# Stepwise mutation of a nanobody against a VOC family protein

The target was a VOC family protein from Alphaproteobacteria.

Target sequence: MTAGLGRLILYTHRLEATAAFYSRYFGYEVHRQDGDRIVELRPPASGAVLMLHPAAKGQRQGQSLVKLVFDVKDVEAFCAAAKADGLTFGPIHKAEGYLFANAKDPSGNSISVSSRAFAQGSEKAG

Starting nanobody, numbered sequentially rather than by an antibody scheme: EVQLVESGGGLVQAGGFLRLSCELRGSISSTGYMAWFRQAPGKEREFVAGMGMRTHYAEFVKGRFTISRDNAKSTVYLQMSSLKPEDTAIYFCARPNGASTTFKAESFAYWGRGTQVTVSS

Predicted starting complex, target first:
Amino acid sequence: MTAGLGRLILYTHRLEATAAFYSRYFGYEVHRQDGDRIVELRPPASGAVLMLHPAAKGQRQGQSLVKLVFDVKDVEAFCAAAKADGLTFGPIHKAEGYLFANAKDPSGNSISVSSRAFAQGSEKAG
Amino acid sequence: EVQLVESGGGLVQAGGFLRLSCELRGSISSTGYMAWFRQAPGKEREFVAGMGMRTHYAEFVKGRFTISRDNAKSTVYLQMSSLKPEDTAIYFCARPNGASTTFKAESFAYWGRGTQVTVSS
């Protein structure tokens, strides 16, 4: 019997904006339950649930040393599509056999899109 | 300088269909996120459907309406079928300002003038 990483809790002062961000750019489904302060973001396929919890008044955003990495086969195409929708990633970095790019979500959490999971066939750079 | 121009509204019988069009005019990208909202008399504007990298639908229209786009014409469509009298409203197309948005009207910066849809029994 093994335990998987099932959920990540993101504390945020911008709960609705952060939920819409993951829905718009990564296809998460937004789920709410009456009487619950937490919003669950359920992935479109496999992966951990992201749980958005209201941050305490004194909690600062963007302080985590954790980065959320999203596996995409074509980093260049993903970044171009995201830019058209209003999300600009930083420069596309070329690593050995894969590409990646960085951005931040509305709560200031670091995110990345990366083709490392597909490293035998990284997409061709334009 | 950005203009959103809706068309395709009208009077239709219940169970019928309509196709709404929203043409984006101006010097802004035609491939950005676009949404349809509606407003019935005495009610707030409510999200109907949106399209960018992903497509989203309000729960009340799931299965009956389809959003699509033709980037060559800078146009977004709302194909409406199985129309009901409660779908009667002014339909607006809208575009958000930036990446950090909700699906609520206050998160959208650019609006068309709207097109009337009236569904009779």
């Amino acid at each position: 019997m093994t335990a998987g990483l099932g959920r990540l809790i993101l504390y945020t002062h911008r709960l609705e904006a952060t939920a819409a961000f993951y829905s718009r750019y990564f296809g998460y489904e937004v789920h709410r339950q009456d009487g619950d302060r937490i919003v669950e973001l359920r992935p479109p396929a496999s992966g951990a649930v992201l749980m958005l919890h209201p941050a305490a008044k004194g909690q600062r955003q963007g302080q985590s040393l954790v980065k959320l990495v999203f596996d995409v086969k074509d980093v260049e195409a993903f970044c171009a599509a995201a830019k058209a929708d209003g999300l600009t990633f930083g420069p596309i970095h070329k690593a050995e056999g894969y590409l990646f790019a960085n951005a931040k979500d509305p709560s200031g959490n670091s995110i990345s899109v990366s083709s490392r999971a597909f490293a035998q066939g990284s997409e061709k750079a334009g | 300088e950005v203009q959103l121009v809706e068309s395709g509204g009208g009077l239709v019988q219940a169970g019928g269909f309509l196709r709404l069009s929203c043409e984006l005019r101006g010097s802004i990208s035609s491939t950005g996120y676009m949404a349809w909202f509606r407003q019935a008399p005495g009610k707030e504007r409510e999200f109907v459907a949106g399209m960018g990298m992903r497509t989203h639908y309000a729960e009340f229209v799931k299965g009956r309406f389809t959003i699509s786009r033709d980037n060559a014409k800078s146009t977004v469509y709302l194909q409406m079928s199985s129309l009901k009298p409660e779908d009667t409203a002014i339909y607006f197309c809208a575009r958000p300002n930036g990446a950090s948005t909700t699906f609520k009207a206050e998160s959208f910066a650019y609006w068309g003038r709207g097109t009337q849809v009236t569904v009779s029994s």

All structures and effects on binding reported here came from computation, not from experiment.

## Step 1. G52V+R54I

In the nanobody's CDR2, G52 grazed target D85 and R54 lay against target G27. G52V+R54I was predicted to bind worse, and the starting design remained the parent sequence. No reliable pose emerged, so contacts could not explain the loss.

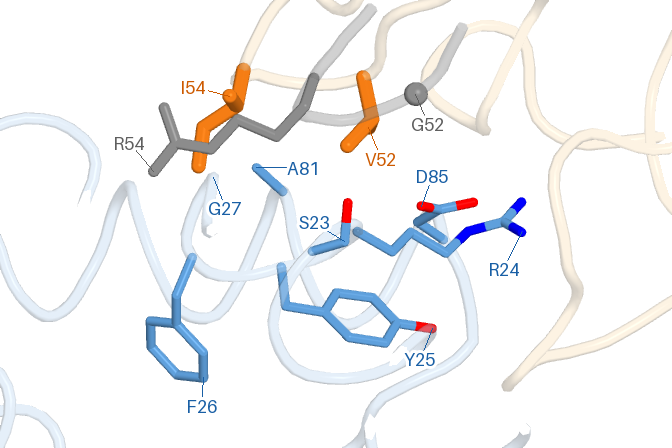
G52V and R54I near target Y25, G27 and D85, with old side chains in gray, new ones in orange and target residues in blue. Only one of the repeated predictions is pictured each time, with dashes for its possible hydrogen bonds; the text counts only contacts that most of the models share.

## Step 2. R54H+P96L

R54H+P96L replaced the arginine on target G27 and a CDR3 proline that only brushed target R24. The predicted effect was positive, and both mutations were kept. H54 packed against target Y25, F26 and G27 and hydrogen-bonded to the backbone of Y25 and G27. Target R24 gained packing from L96 and a backbone hydrogen bond with binder S100. These additions apparently outweighed the loss of two contacts, binder A99 with target L87 and binder K104 with target E16.

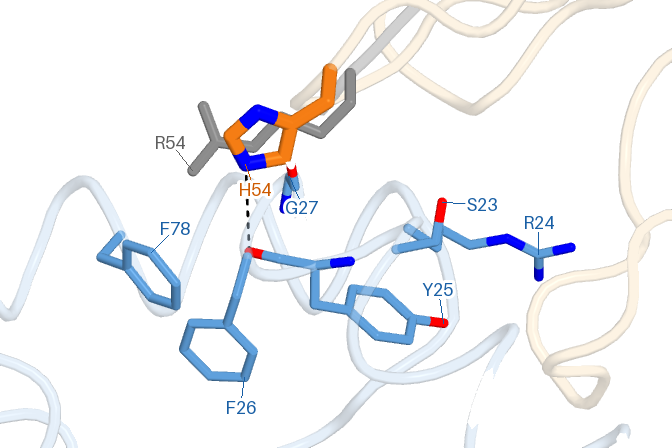
R54H beside target Y25, F26 and G27.

## Step 3. H56L+L96Y

Before H56L+L96Y, binder H56 made marginal contact with target S23 and L96 rested on target R24. The variant was predicted to bind worse and was dropped. Its placement was uncertain; tyrosine may have been too bulky beside R24, but neither mutation was tested alone.

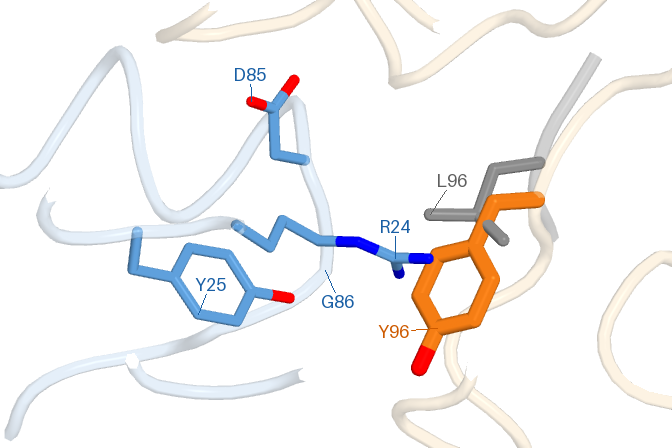
L96Y with target R24, Y25, D85 and G86.

## Step 4. T31L+G98P

T31L+G98P changed two lightly engaged residues, T31 of CDR1 near target A84 and D85, and G98 of CDR3 near target G86. Predicted binding improved, making this the parent sequence. L31 found no consistent partner, whereas P98 formed a backbone hydrogen bond with target R24. Binder M53 gained packing on target D85, while the backbone bonds of binder Y33 to D85 and binder T102 to R24 disappeared. Proline plausibly stiffened CDR3 in a shape suited to R24, although its contribution was not separated here.

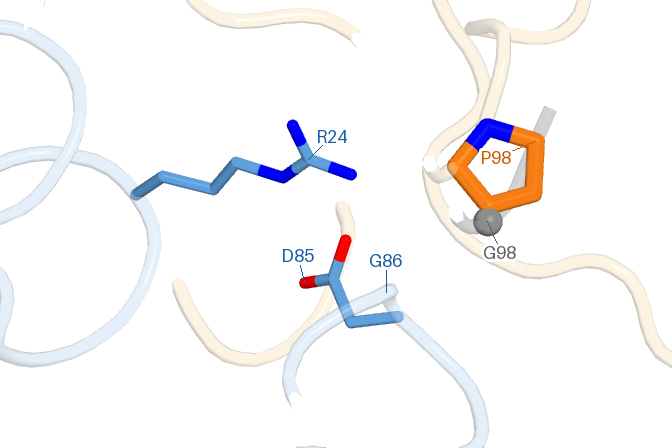
G98P near target R24, D85 and G86.

## Step 5. H54R+P98A+A109D

H54R+P98A+A109D altered the histidine on target Y25–G27, the proline bonded to target R24 and an alanine with no stable target contact. The predicted effect was strongly negative, and the parent sequence stood. No dependable complex was obtained, although disturbing two hydrogen-bonding positions at once was a plausible cause.

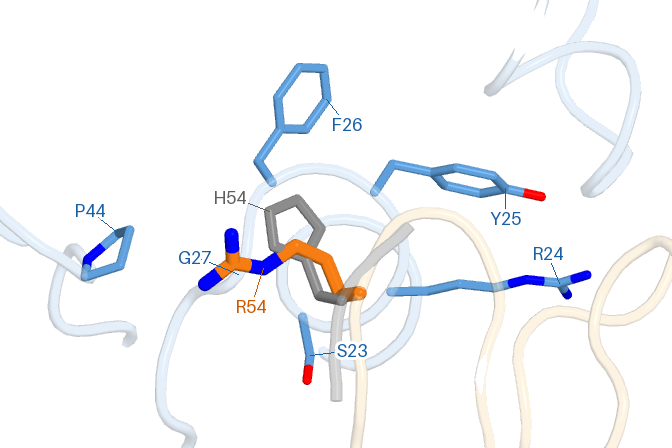
H54R with target Y25, F26, G27 and P44.

## Step 6. Y33L+G52S+T102P

Binder Y33 and G52 both skimmed target D85, and T102 lay against E16 on a target helix. With Y33L+G52S+T102P, the nanobody was predicted to bind far worse, and the mutations were discarded. The variant could not be placed with confidence, leaving the cause unresolved.

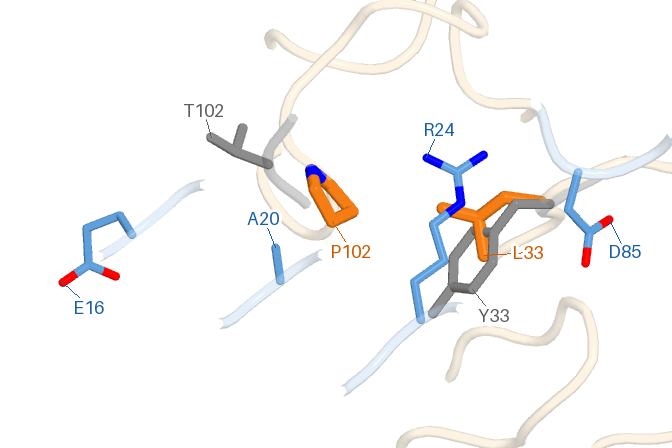
T102P and Y33L with target E16, A20, R24 and D85.

## Step 7. T101E

The single mutation T101E replaced a CDR3 threonine that packed against target A17. It was predicted to bind better and entered the parent sequence. E101 formed a salt bridge with R14 in a target loop. The likely advantage was a longer, negatively charged side chain able to pair with this arginine.

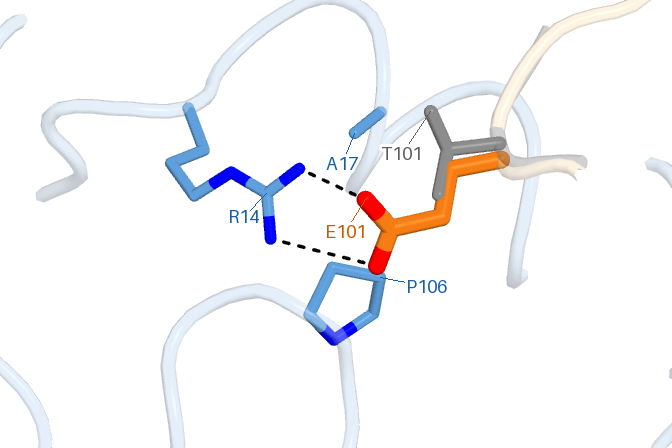
T101E with target R14, A17 and P106.

## Step 8. S30N+P98S

S30N+P98S affected a serine at the edge of target A84 and the proline bonded to target R24. The predicted effect was negative, so neither was retained. N30 stayed peripheral, S98 only grazed target R24 and G86 without the hydrogen bond, and binder Y33 lost its packing on target D85. The more flexible serine probably held the loop less well.

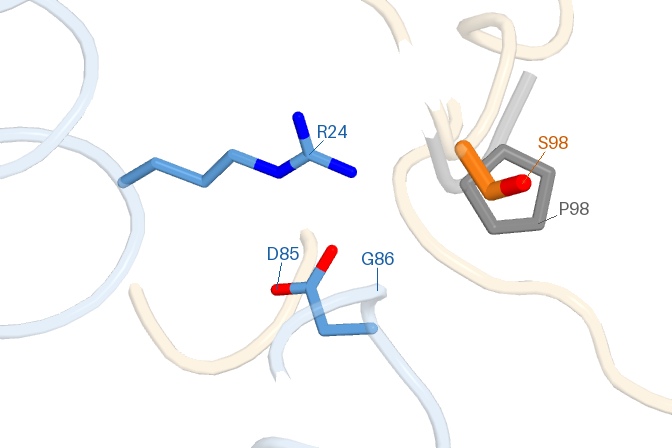
P98S near target R24, D85 and G86.

## Step 9. G32K+T102H

Binder G32 lightly touched target A84 and D85, as T102 now did target E16 and A20. G32K+T102H was predicted to bind much worse and was set aside. Either larger side chain might have crowded the interface, but no trustworthy pose was available to show this.

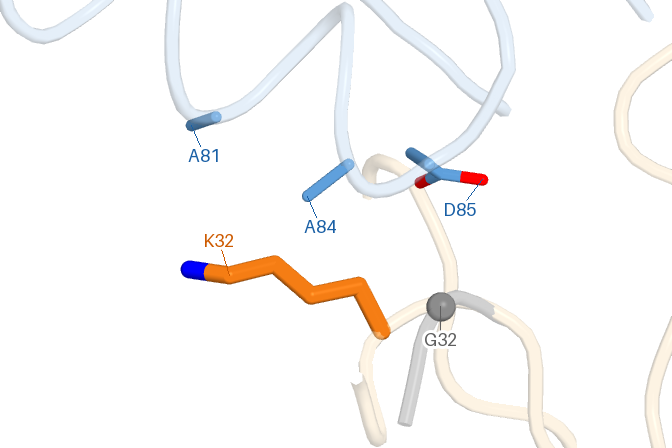
G32K laid onto the parent's pose, near target A81, A84 and D85.

## Step 10. S100P

S100P replaced a serine that made a backbone hydrogen bond with target R24. It had a large negative predicted effect and was rejected. P100 packed against target R24 and G86, but the bonds to R24 from binder positions 98 and 100 were both lost, as was binder M53's packing on target D85. New contacts of binder Y33 with D85 and binder T102 with target E16 did not compensate. The proline ring probably distorted the backbone around R24.

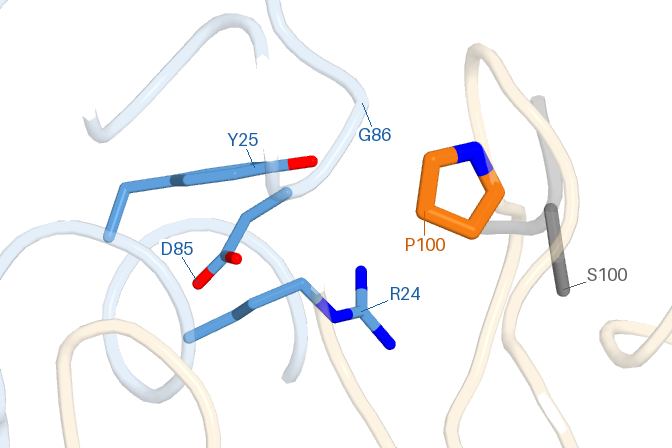
S100P with target R24, Y25, D85 and G86.

## Step 11. G52L+S100T+F103L

G52L+S100T+F103L changed the glycine bordering target D85, the serine bonded to target R24 and a phenylalanine lying on target A20 and R24. Predicted binding was far worse, and the parent sequence was unchanged. Without a credible pose, crowding at position 52 and reduced packing at 103 remained only possibilities.

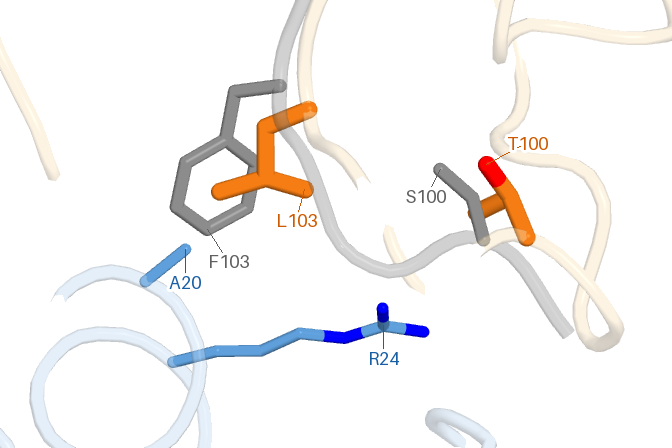
F103L and S100T laid onto the parent's pose, beside target A20 and R24.

## Step 12. G32R+E101N

Binder G32 sat at the margin of target A84 and D85, and E101 paired with target R14. For G32R+E101N the predicted effect was strongly negative, and the pair was not kept. The pose was unresolved, but neutral asparagine could not have preserved the salt bridge, and arginine may have fitted poorly at position 32.

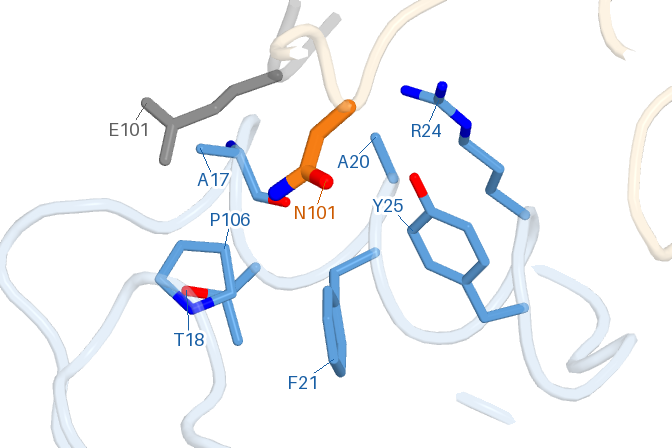
E101N laid onto the parent's pose, with target A17, A20, R24 and P106.

## Step 13. E101T+A109D

E101T+A109D reverted the glutamate paired with target R14 and changed an alanine lacking steady contacts. This variant was predicted to bind worse and went no further. T101 returned to target A17, and D109 found no stable partner. Together with step 7, this pointed to the missing salt bridge, which a negative charge elsewhere did not replace.

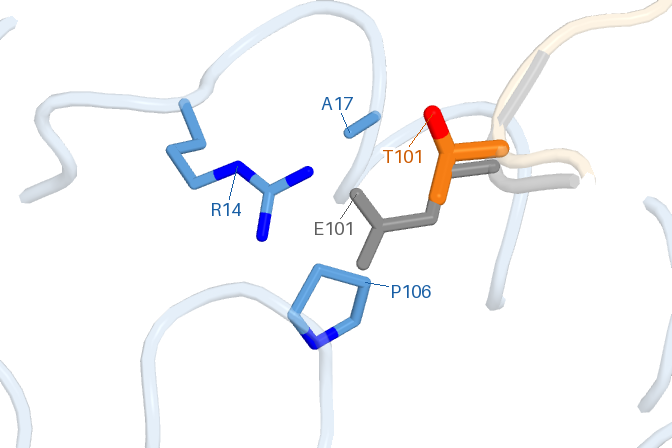
E101T with target R14, A17 and P106.

## Step 14. G32R+Y33H+F103Y

Before G32R+Y33H+F103Y, G32 brushed target A84 and D85, Y33 rested on D85, and F103 covered target A20 and R24. The variant was predicted to bind far worse and was abandoned. Each new residue made a hydrogen bond involving backbone: R32 with target A84, H33 with D85 and Y103 with R24. However, binder H54 lost its bond to target G27 and binder P98 its bond to R24, suggesting that the new interactions displaced more useful ones.

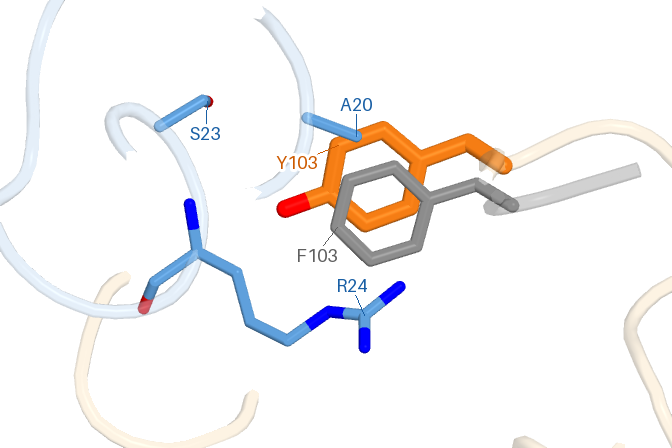
F103Y beside target A20, S23 and R24.

## Step 15. H54W+N97R+S100A

H54W+N97R+S100A replaced the histidine on target Y25–G27, an asparagine grazing target R24 and the serine bonded to R24. The predicted effect was positive, and all three were carried forward. W54 lost the hydrogen bond to target G27 but kept the other contacts and reached target P44. R97 remained marginal, and A100 preserved the backbone bond, which evidently needed no serine hydroxyl. The broader tryptophan ring was a likely contributor, though it was not tested alone.

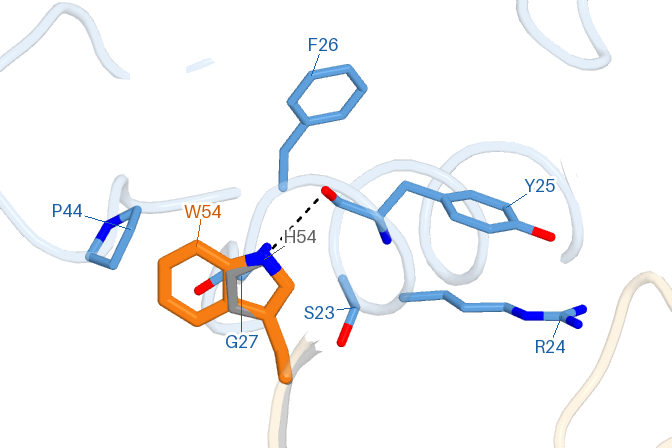
H54W with target Y25, F26, G27 and P44.

## Step 16. G32E

G32E added a side chain where glycine had lightly contacted target A84 and D85. Predicted binding became much worse, so glycine stayed. E32 made only glancing contacts, and binder P98 lost its bond to target R24. Since variants with lysine or arginine here had also fared poorly, size or backbone geometry seemed a likelier cause than the sign of the charge.

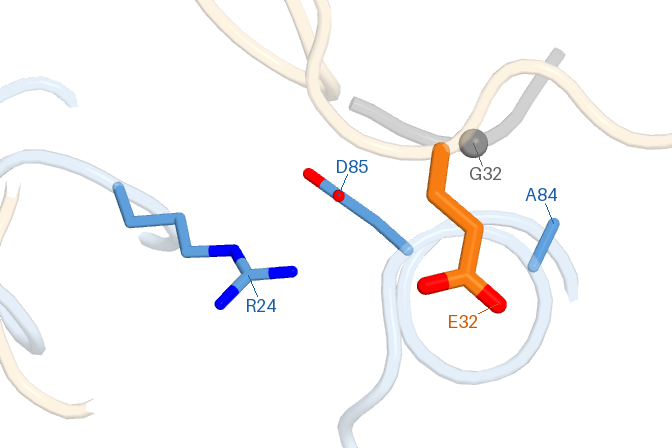
G32E near target R24, A84 and D85.

## Step 17. W54Y+E101I+F103W

W54Y+E101I+F103W changed the residues engaging target Y25–G27 and P44, target R14 and A17, and target A20 and R24, respectively. The predicted effect was large and negative, and the parent sequence was retained. Y54 lacked the Y25 hydrogen bond and the P44 contact, I101 lost the salt bridge, and W103 merely brushed target S23. Binder H56 also lost its hydrogen bonds and packing with S23. The penalty may have been shared among these sites.

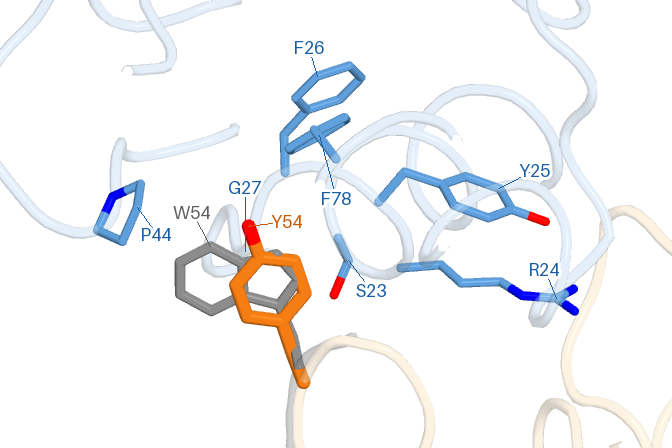
W54Y with target R24, Y25, F26, G27 and P44.

## Final design and target preferences

The best design came from step 15 and was predicted to bind far better than the start, with a confidently modelled interface. It carried T31L+R54W+P96L+N97R+G98P+S100A+T101E.

Final sequence: EVQLVESGGGLVQAGGFLRLSCELRGSISSLGYMAWFRQAPGKEREFVAGMGMWTHYAEFVKGRFTISRDNAKSTVYLQMSSLKPEDTAIYFCARLRPAAETFKAESFAYWGRGTQVTVSS

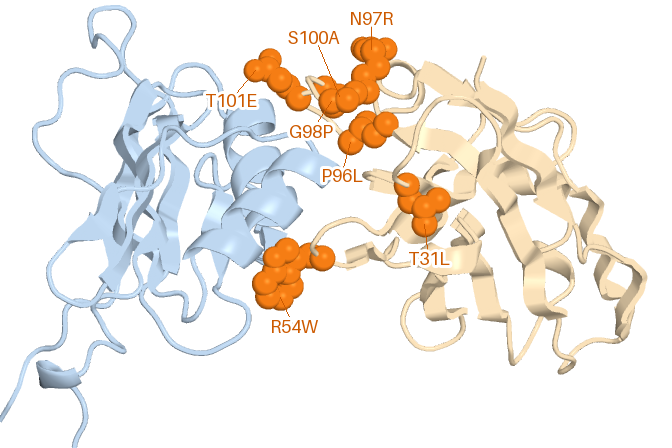
The final complex, with the target in pale blue, the nanobody in pale orange and side chains differing from the start as orange spheres.

The predictions favored a CDR3 shaped around target R24, with leucine at 96 and phenylalanine at 103 for packing, and proline at 98 and a small residue, alanine or serine, at 100 for backbone hydrogen bonds. Complementary charges lay alongside, binder E101 pairing with target R14 and binder K104, in the final model, again with target E16.

In CDR2, they favored a ring at 54 able to cover target Y25–G27 and hydrogen-bond to its backbone, with tryptophan also reaching target P44. Binder H56 supplied hydrogen bonds to target S23. The hydrophobic binder M53, never mutated, packed against target Y25, F78, A81, A82 and D85, and Y33 of CDR1 also rested on D85.

The predictions disfavored long, charged replacements for binder G32, proline at 100, and loss of P98 or E101. Variants replacing G52, Y33, H56 or F103 were also predicted to bind worse, although always in combination with other mutations. New hydrogen bonds brought no predicted gain when the bond between binder P98 and target R24 was lost along the way.